Target, a PqqD family protein from Planctomycetota: MLELNYRVTPDPDVVITELEGKEAVLLHLGTKMYFTLNETGLRIWQMLSSGLTAGEISEIIQNEFDVLPEKARESVLKLIHELIREKLVKVVDG

Starting antibody Fv, with heavy (HC) and light (LC) chains each numbered sequentially: VH: QVQLKESGPGLVAPSQSLSITCTVSGFSLTDNSVHWVRQPPGKGLEWLGIIYYNGNTLYDSALMSRLSISKDNSKSQVFLKMNSLQSTDTAMYYCASADFDTSFAMDYWGQGTLVTVSA VL: DVLMTQTPLSLPVSLGDQASISCRSSQILEDDDGDTYLEWYLQKPGQSPKLLIYKVSNRFSGVPDRFSGSGSGTDFTLKISGVEAEDLGVYYCFQHSYGQYTFGGGTQLEIK

Folding the sequences together gives this model.
Amino acid sequence: MLELNYRVTPDPDVVITELEGKEAVLLHLGTKMYFTLNETGLRIWQMLSSGLTAGEISEIIQNEFDVLPEKARESVLKLIHELIREKLVKVVDG
Amino acid sequence: QVQLKESGPGLVAPSQSLSITCTVSGFSLTDNSVHWVRQPPGKGLEWLGIIYYNGNTLYDSALMSRLSISKDNSKSQVFLKMNSLQSTDTAMYYCASADFDTSFAMDYWGQGTLVTVSA
Amino acid sequence: DVLMTQTPLSLPVSLGDQASISCRSSQILEDDDGDTYLEWYLQKPGQSPKLLIYKVSNRFSGVPDRFSGSGSGTDFTLKISGVEAEDLGVYYCFQHSYGQYTFGGGTQLEIK
């Protein structure tokens, strides 16, 4: 599976509220579930909302948060899987 | 060996706040997630929320206003806080571990801690 | 909200019999990724729940072969071949495929 090359986009039923620029709450109007994003999660959300692939996001996260490439890739992919499971994003290239 | 243990206040008055600590061992909170579940006496199970390995949380929107889950990775502790308790919040409270390998199923559970909300 | 309906509420069996427990959801549980996050738990008297089956049909580590899960869409089944005395307790299904994660109401397995 080419997960690093896939893009996801926010589901149109998702409303985001940023909390003082550090965290965010995502509300899915259909599922009625609240998902909170910490600082790193919010940054990843912003980049995927801009159309970056998981691989591109991982490279940026390595630099911005000073983490190892393996850990950055793992963290980004796991978060995207969580977001897909909660219907907060949709896969664009499927 | 994976273990989880809940520690809570036992008896709480109505309108007060609840704090429960889940202490874990045998796994890292940076690699694993934790669910919270409750069970009123003699009744079924009710899912409350999850804190993911990365610190993100998920709740039912009906609970968001009075429920908070947090953790301290270095102390291997997960915290449940609930405000504005009522007698209907009387229940056994469990924490349960989850990871990617079982698709976040609640694979290992604590023994539970009983919280009674009584005037 | 996703309603999970378990039947029967109580299931008396003789040792060695096959038991079958049904769980039906008010929503189709297949996610966009093609997976269904449906689990079965056993709660023995006085104990916390224990995971038996995840993703419909995968037995968790240490769970005996006599337990099997199946189903798709809205209908799911847990089967126990050759019921043993230690299988006594309440069985719960749980879904986390579709928002508002929900348990079924439980099925009490009783030995006649």

All structures and binding changes below are computed predictions, and none has been checked by measurement.

## LC position 97

Problem: Explain briefly how S to N at LC position 97 changes predicted binding.

Solution: It erodes predicted binding, so the starting design remains the parent. S97, in CDR-L3, hydrogen-bonds through its backbone to target K87. The mutant has no reliable pose, perhaps because the larger asparagine disturbs the loop that presents this backbone.

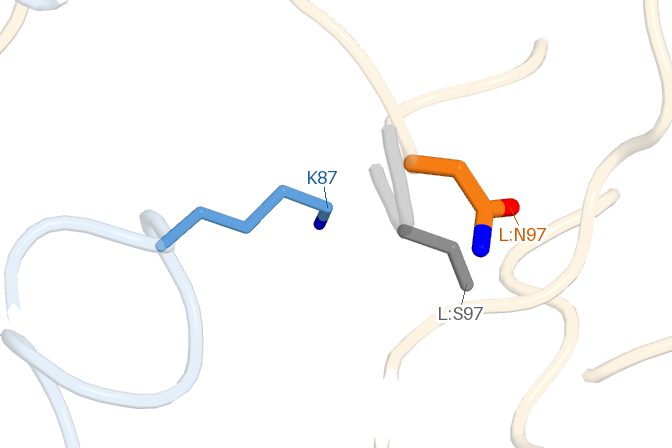
S to N at LC position 97 beside target K87, with the old side chain gray, the new one orange and target residues blue. Throughout, dashed lines are the polar contacts of just the one model drawn; the text counts only contacts that most of the models share.

## HC position 55

Problem: Say we engineer G to E at HC position 55. Gain, loss, or no real change in predicted binding?

Solution: No real change is predicted, and the parent keeps glycine. Neither residue makes a lasting target contact from this CDR-H2 position, so the added charge apparently finds no partner.

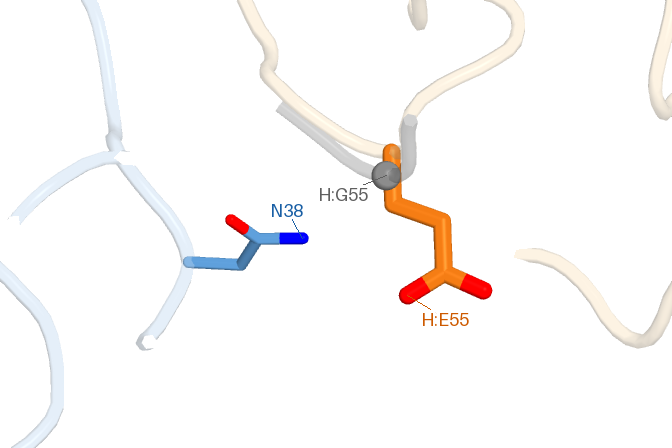
G to E at HC position 55, with target N38.

## HC position 103

Problem: Rate S to G at HC position 103 as positive, negative, or null for predicted affinity.

Solution: Positive, most likely, and this mutant becomes the parent. In CDR-H3, serine only grazes target R85, whereas glycine hydrogen-bonds to it through the backbone. LC D31 also gains contact with R85, and LC H96 adds a backbone hydrogen bond to it. Removing the side chain probably lets the arginine settle closer.

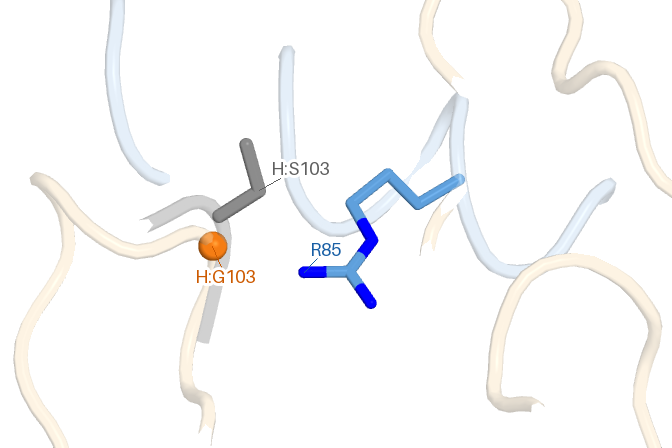
S to G at HC position 103, with target R85.

## HC position 100

Problem: Please excuse the basic question, but what does F to Y at HC position 100 do to predicted affinity?

Solution: It reduces predicted affinity, so phenylalanine stays. F100, in CDR-H3, rests against K78 and H81 on a target helix. Tyrosine meets target E74, L77 and H81 instead, and the pose shifts. Hydrogen bonds from HC Y53 to target E82 and HC G103 to target R85 disappear, as does HC N56's contact with target L37. Accommodating the hydroxyl seems to cost contacts elsewhere.

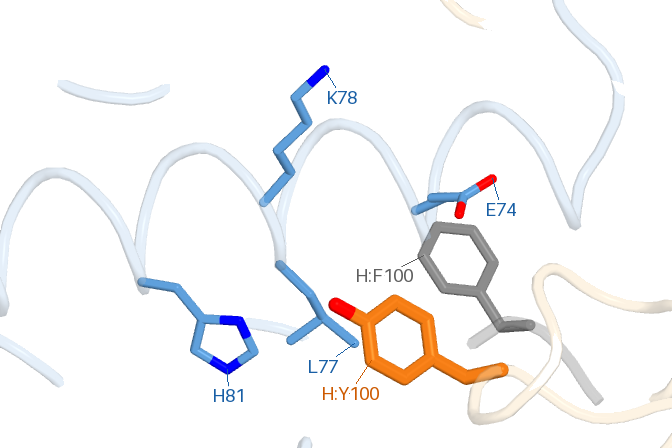
F to Y at HC position 100, with target E74, L77, K78 and H81 and the old binder laid onto the new pose.

## LC position 96

Problem: Does H to Q at LC position 96 leave predicted binding intact?

Solution: No, it impairs predicted binding and is dropped. Glutamine preserves this CDR-L3 residue's backbone and side-chain hydrogen bonds to target R85. LC D32 gains a salt bridge to target K87, while LC D31 loses contact with R85. These contacts do not clearly explain the loss.

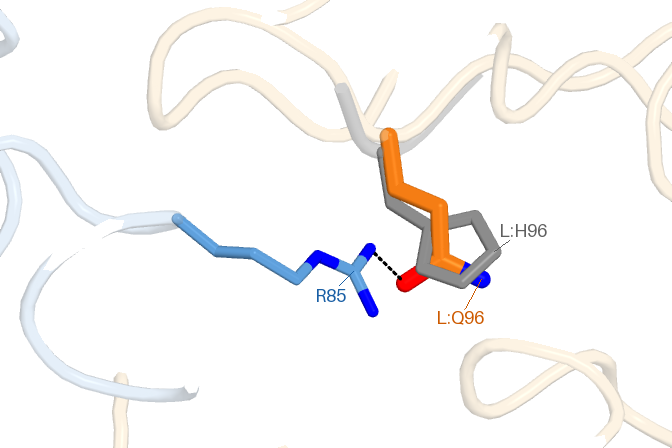
H to Q at LC position 96, with target R85.

## LC position 32

Problem: How does D to S at LC position 32 affect predicted binding?

Solution: It erodes predicted binding severely, and the parent keeps aspartate. D32, in CDR-L1, only brushes target I84 and K87, yet the mutant has no dependable pose. Such light contact explains little, though the negative charge may complement the nearby lysine or support the loop's shape.

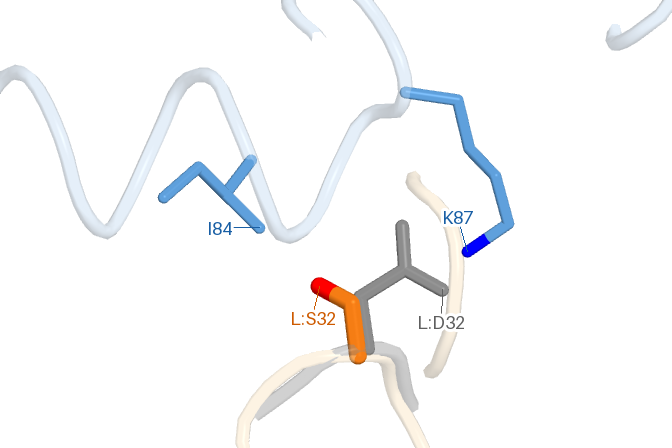
D to S at LC position 32, laid onto the parent's pose, with target I84 and K87.

## HC position 100 again

Problem: Suppose we introduce F to N at HC position 100. Is the prediction a gain, a loss, or no real change?

Solution: A large predicted loss, so F100 stays. Its ring lies against target K78 and H81, and with asparagine no convincing pose emerges. A small polar amide probably cannot replace that broad nonpolar surface.

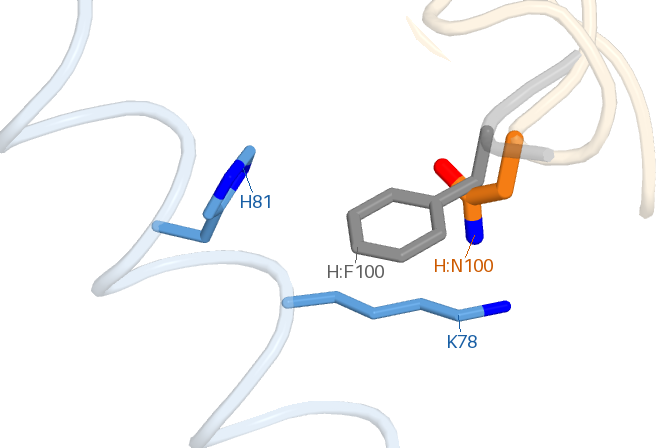
F to N at HC position 100, laid onto the parent's pose, with target K78 and H81.

## HC positions 30 and 53

Problem: Rate T to D at HC position 30, together with Y to F at HC position 53, as positive, negative, or null for predicted affinity.

Solution: Positive, most likely, and both changes enter the parent. Position 30, in CDR-H1, has no persistent target contact before or after. In CDR-H2, F53 keeps tyrosine's contact with target K78 but loses its hydrogen bond to target E82, which HC N54 now bonds instead. Contacts from HC N56 to target T36 and LC D31 to target R85 lapse. The hydroxyl appears dispensable, but neither change can be credited alone.

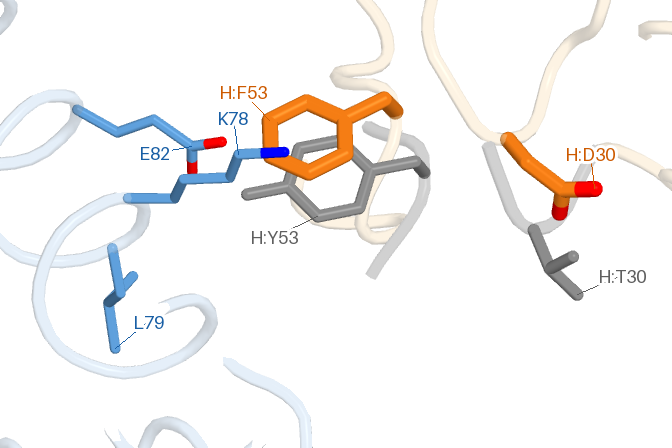
Y to F at HC position 53 and T to D at HC position 30, with target K78, L79 and E82.

## HC position 59 and LC position 96

Problem: What do Y to L at HC position 59 and H to Q at LC position 96 together do to predicted affinity?

Solution: They reduce predicted affinity, and neither is kept. Y59, in CDR-H2, pairs backbone to backbone with Y34 on a target strand, which leucine scarcely reaches. LC Q96 still hydrogen-bonds to target R85. HC N56 regains target T36, but HC W47, L58 and S61 lose links to target M33, E86 and K32, respectively. The strand pairing seems to loosen, although the LC change is unfavorable alone and may share the blame.

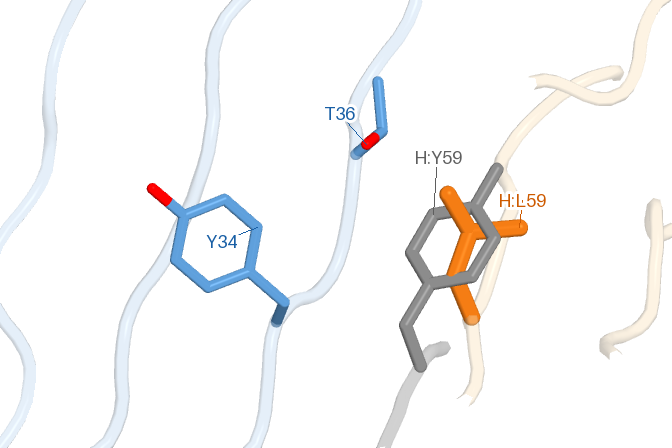
Y to L at HC position 59, with target Y34 and T36.

## HC position 54

Problem: Does predicted binding survive N to G at HC position 54?

Solution: Yes, predicted binding improves, making this mutant the parent. Asparagine's hydrogen bond to target E82 gives way to one from the glycine backbone to target N38. In CDR-H1, the D30 backbone now bonds to target K71, and D31 forms a salt bridge with that lysine, despite sitting near the like-charged target E74. Glycine's flexibility in CDR-H2 may let both loops seat better.

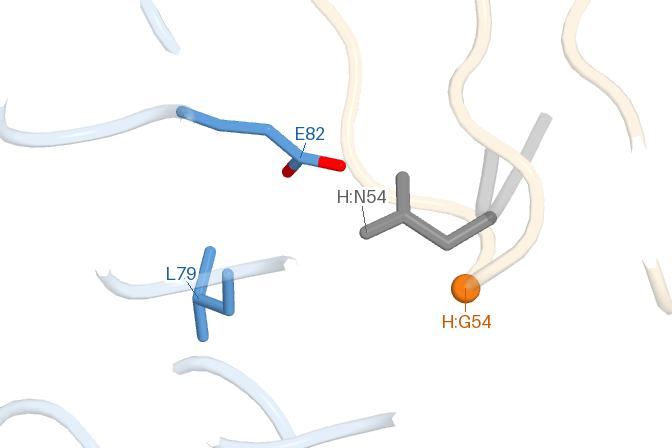
N to G at HC position 54, with target L79 and E82.

## HC position 57

Problem: Explain briefly what T to I at HC position 57 does to modelled binding.

Solution: It weakens modelled binding, so threonine stays. Both residues hydrogen-bond through the CDR-H2 backbone to T36 on the target strand, but only threonine also bonds through its side chain. Isoleucine is similarly branched but lacks the hydroxyl, which likely accounts for the loss.

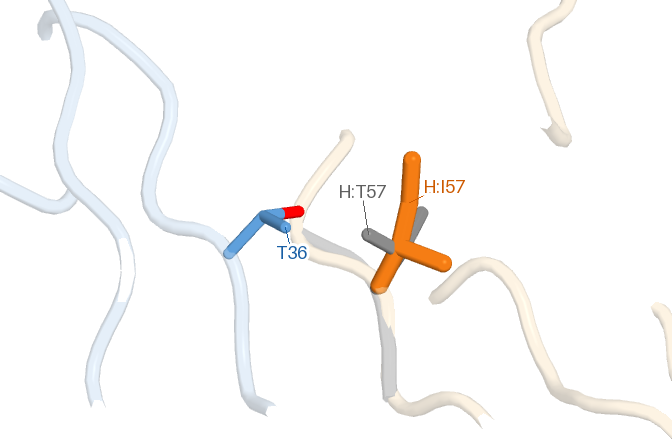
T to I at HC position 57, with target T36.

## HC position 53

Problem: Say we make the change F to Y at HC position 53. Gain, loss, or no real change in predicted binding?

Solution: A predicted loss, and the parent retains F53. Phenylalanine now nestles against target S75 and K78. Tyrosine keeps only K78, and HC D30 loses its backbone bond to target K71. The hydroxyl seems to hinder a close fit against this helix.

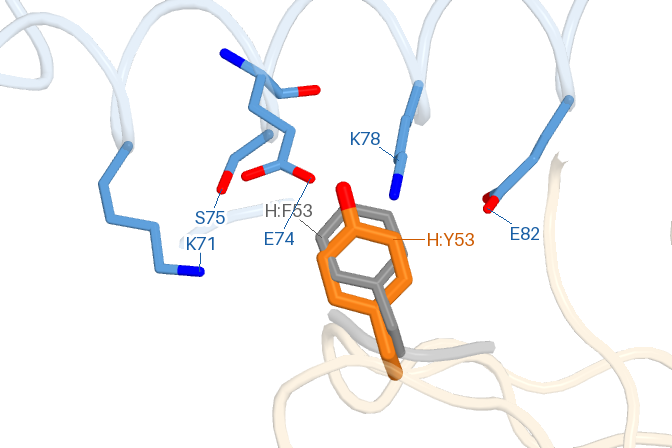
F to Y at HC position 53, with target K71, E74, S75, K78 and E82.

## LC position 99

Problem: Is G to L at LC position 99 positive, negative, or null for predicted affinity?

Solution: Strongly negative, most likely, so glycine stays. G99, in CDR-L3, just skims target T31 and M33, and the mutant yields no trustworthy pose. Leucine may be too bulky here, or the loop may need a backbone shape that favors glycine.

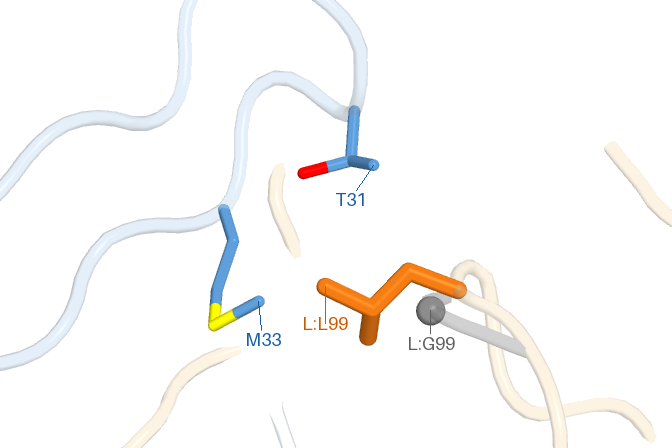
G to L at LC position 99, with target T31 and M33.

## HC positions 56 and 100

Problem: Forgive a simple question, but what happens to predicted affinity with N to Q at HC position 56 plus F to Y at HC position 100?

Solution: Predicted affinity stays about level, and the parent is unchanged. In CDR-H2, Q56 keeps asparagine's contacts with target F35 and L37 and its hydrogen bond to the target N38 backbone, while also reaching target T36 and L79. Y100 keeps target H81 and adds M1, but LC Q100 loses its bond to the target T31 backbone. The longer glutamine might offset a cost from tyrosine, though it is not tested alone.

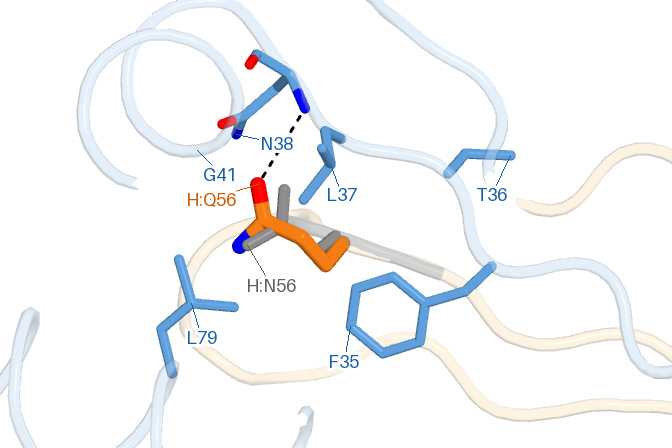
N to Q at HC position 56, with target F35, T36, L37, N38 and L79.

## HC position 31 and LC position 98

Problem: Do D to N at HC position 31 and Y to F at LC position 98 leave predicted binding intact?

Solution: No, the pair impairs predicted binding and is discarded. Neutralizing HC D31 removes its like-charge pairing with target E74 but also its salt bridge to target K71. HC N31 bonds to target K78 instead, and the HC D30 backbone follows. In CDR-L3, F98 loses tyrosine's contact with target K87. HC F53 leaves target S75, while HC Y52 gains a hydrogen bond to target E86. Either lost lysine contact could explain the decline.

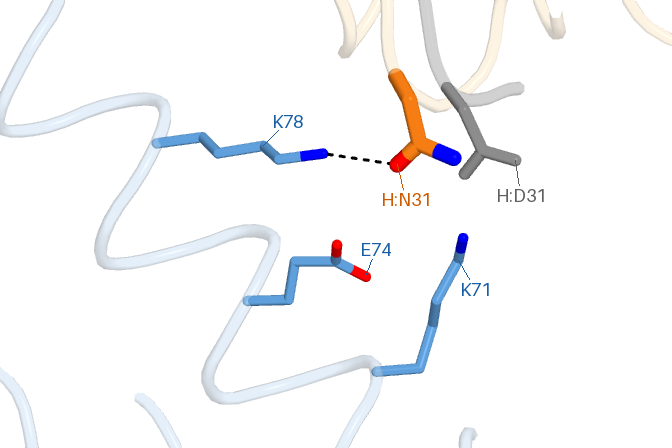
D to N at HC position 31, with target K71, E74 and K78.

## HC position 58

Problem: Explain how L to W at HC position 58 alters predicted binding.

Solution: It erodes predicted binding sharply, so leucine stays. L58, in CDR-H2, sits against target M33, F35 and E86. Tryptophan keeps these, adds target Y34 and L88, and hydrogen-bonds to E86. HC Y52 also bonds to E86, and HC F104 and LC Y101 engage target R85. However, HC D30 and D31 release target K71, and HC F53 leaves target S75. The bulky ring may pry the binder off that end of the helix, outweighing the new contacts.

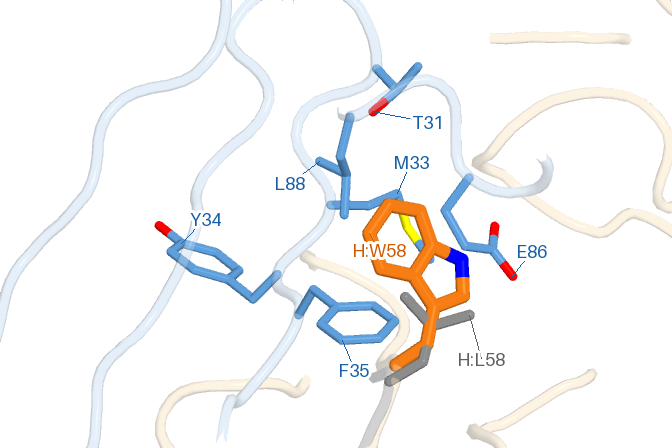
L to W at HC position 58, with target T31, M33, Y34, F35, E86 and L88.

## What the predictions favor

The best design carries four HC changes: T to D at position 30, Y to F at position 53, N to G at position 54 and S to G at position 103. Its modelled interface is confident, and it is predicted to bind far better than the starting design.

Final sequence: VH: QVQLKESGPGLVAPSQSLSITCTVSGFSLDDNSVHWVRQPPGKGLEWLGIIYFGGNTLYDSALMSRLSISKDNSKSQVFLKMNSLQSTDTAMYYCASADFDTGFAMDYWGQGTLVTVSA VL: DVLMTQTPLSLPVSLGDQASISCRSSQILEDDDGDTYLEWYLQKPGQSPKLLIYKVSNRFSGVPDRFSGSGSGTDFTLKISGVEAEDLGVYYCFQHSYGQYTFGGGTQLEIK

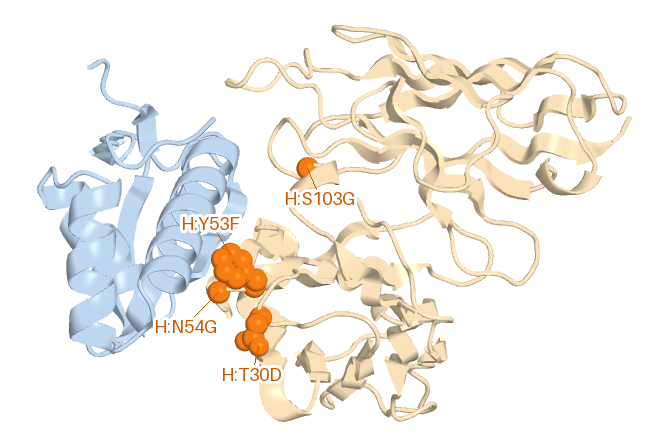
The final complex, with the target pale blue, the binder pale orange and side chains that differ from the start as orange spheres.

Along the target strand from K32 to L37, the predictions favor backbone pairing through HC T57, Y59 and S61, with a side-chain hydroxyl at 57. HC W47, Y52, L58 and M64 cover this strand, and a medium-sized nonpolar residue suits position 58.

Against the target helix, they favor phenylalanine at HC 53 and 100, with acidic HC D31 facing target K71. Around target R85, E86 and K87, they favor keeping LC H96, S97, Y98 and Y101, along with acidic LC D31 and D32.

Glycine is preferred at HC 54 and 103, where the backbone bonds to target N38 and R85, and at LC 99. The predictions argue against extra bulk at HC 58 or LC 97 and 99, a small polar residue at HC 100, and assuming that a lightly contacting residue is free to change.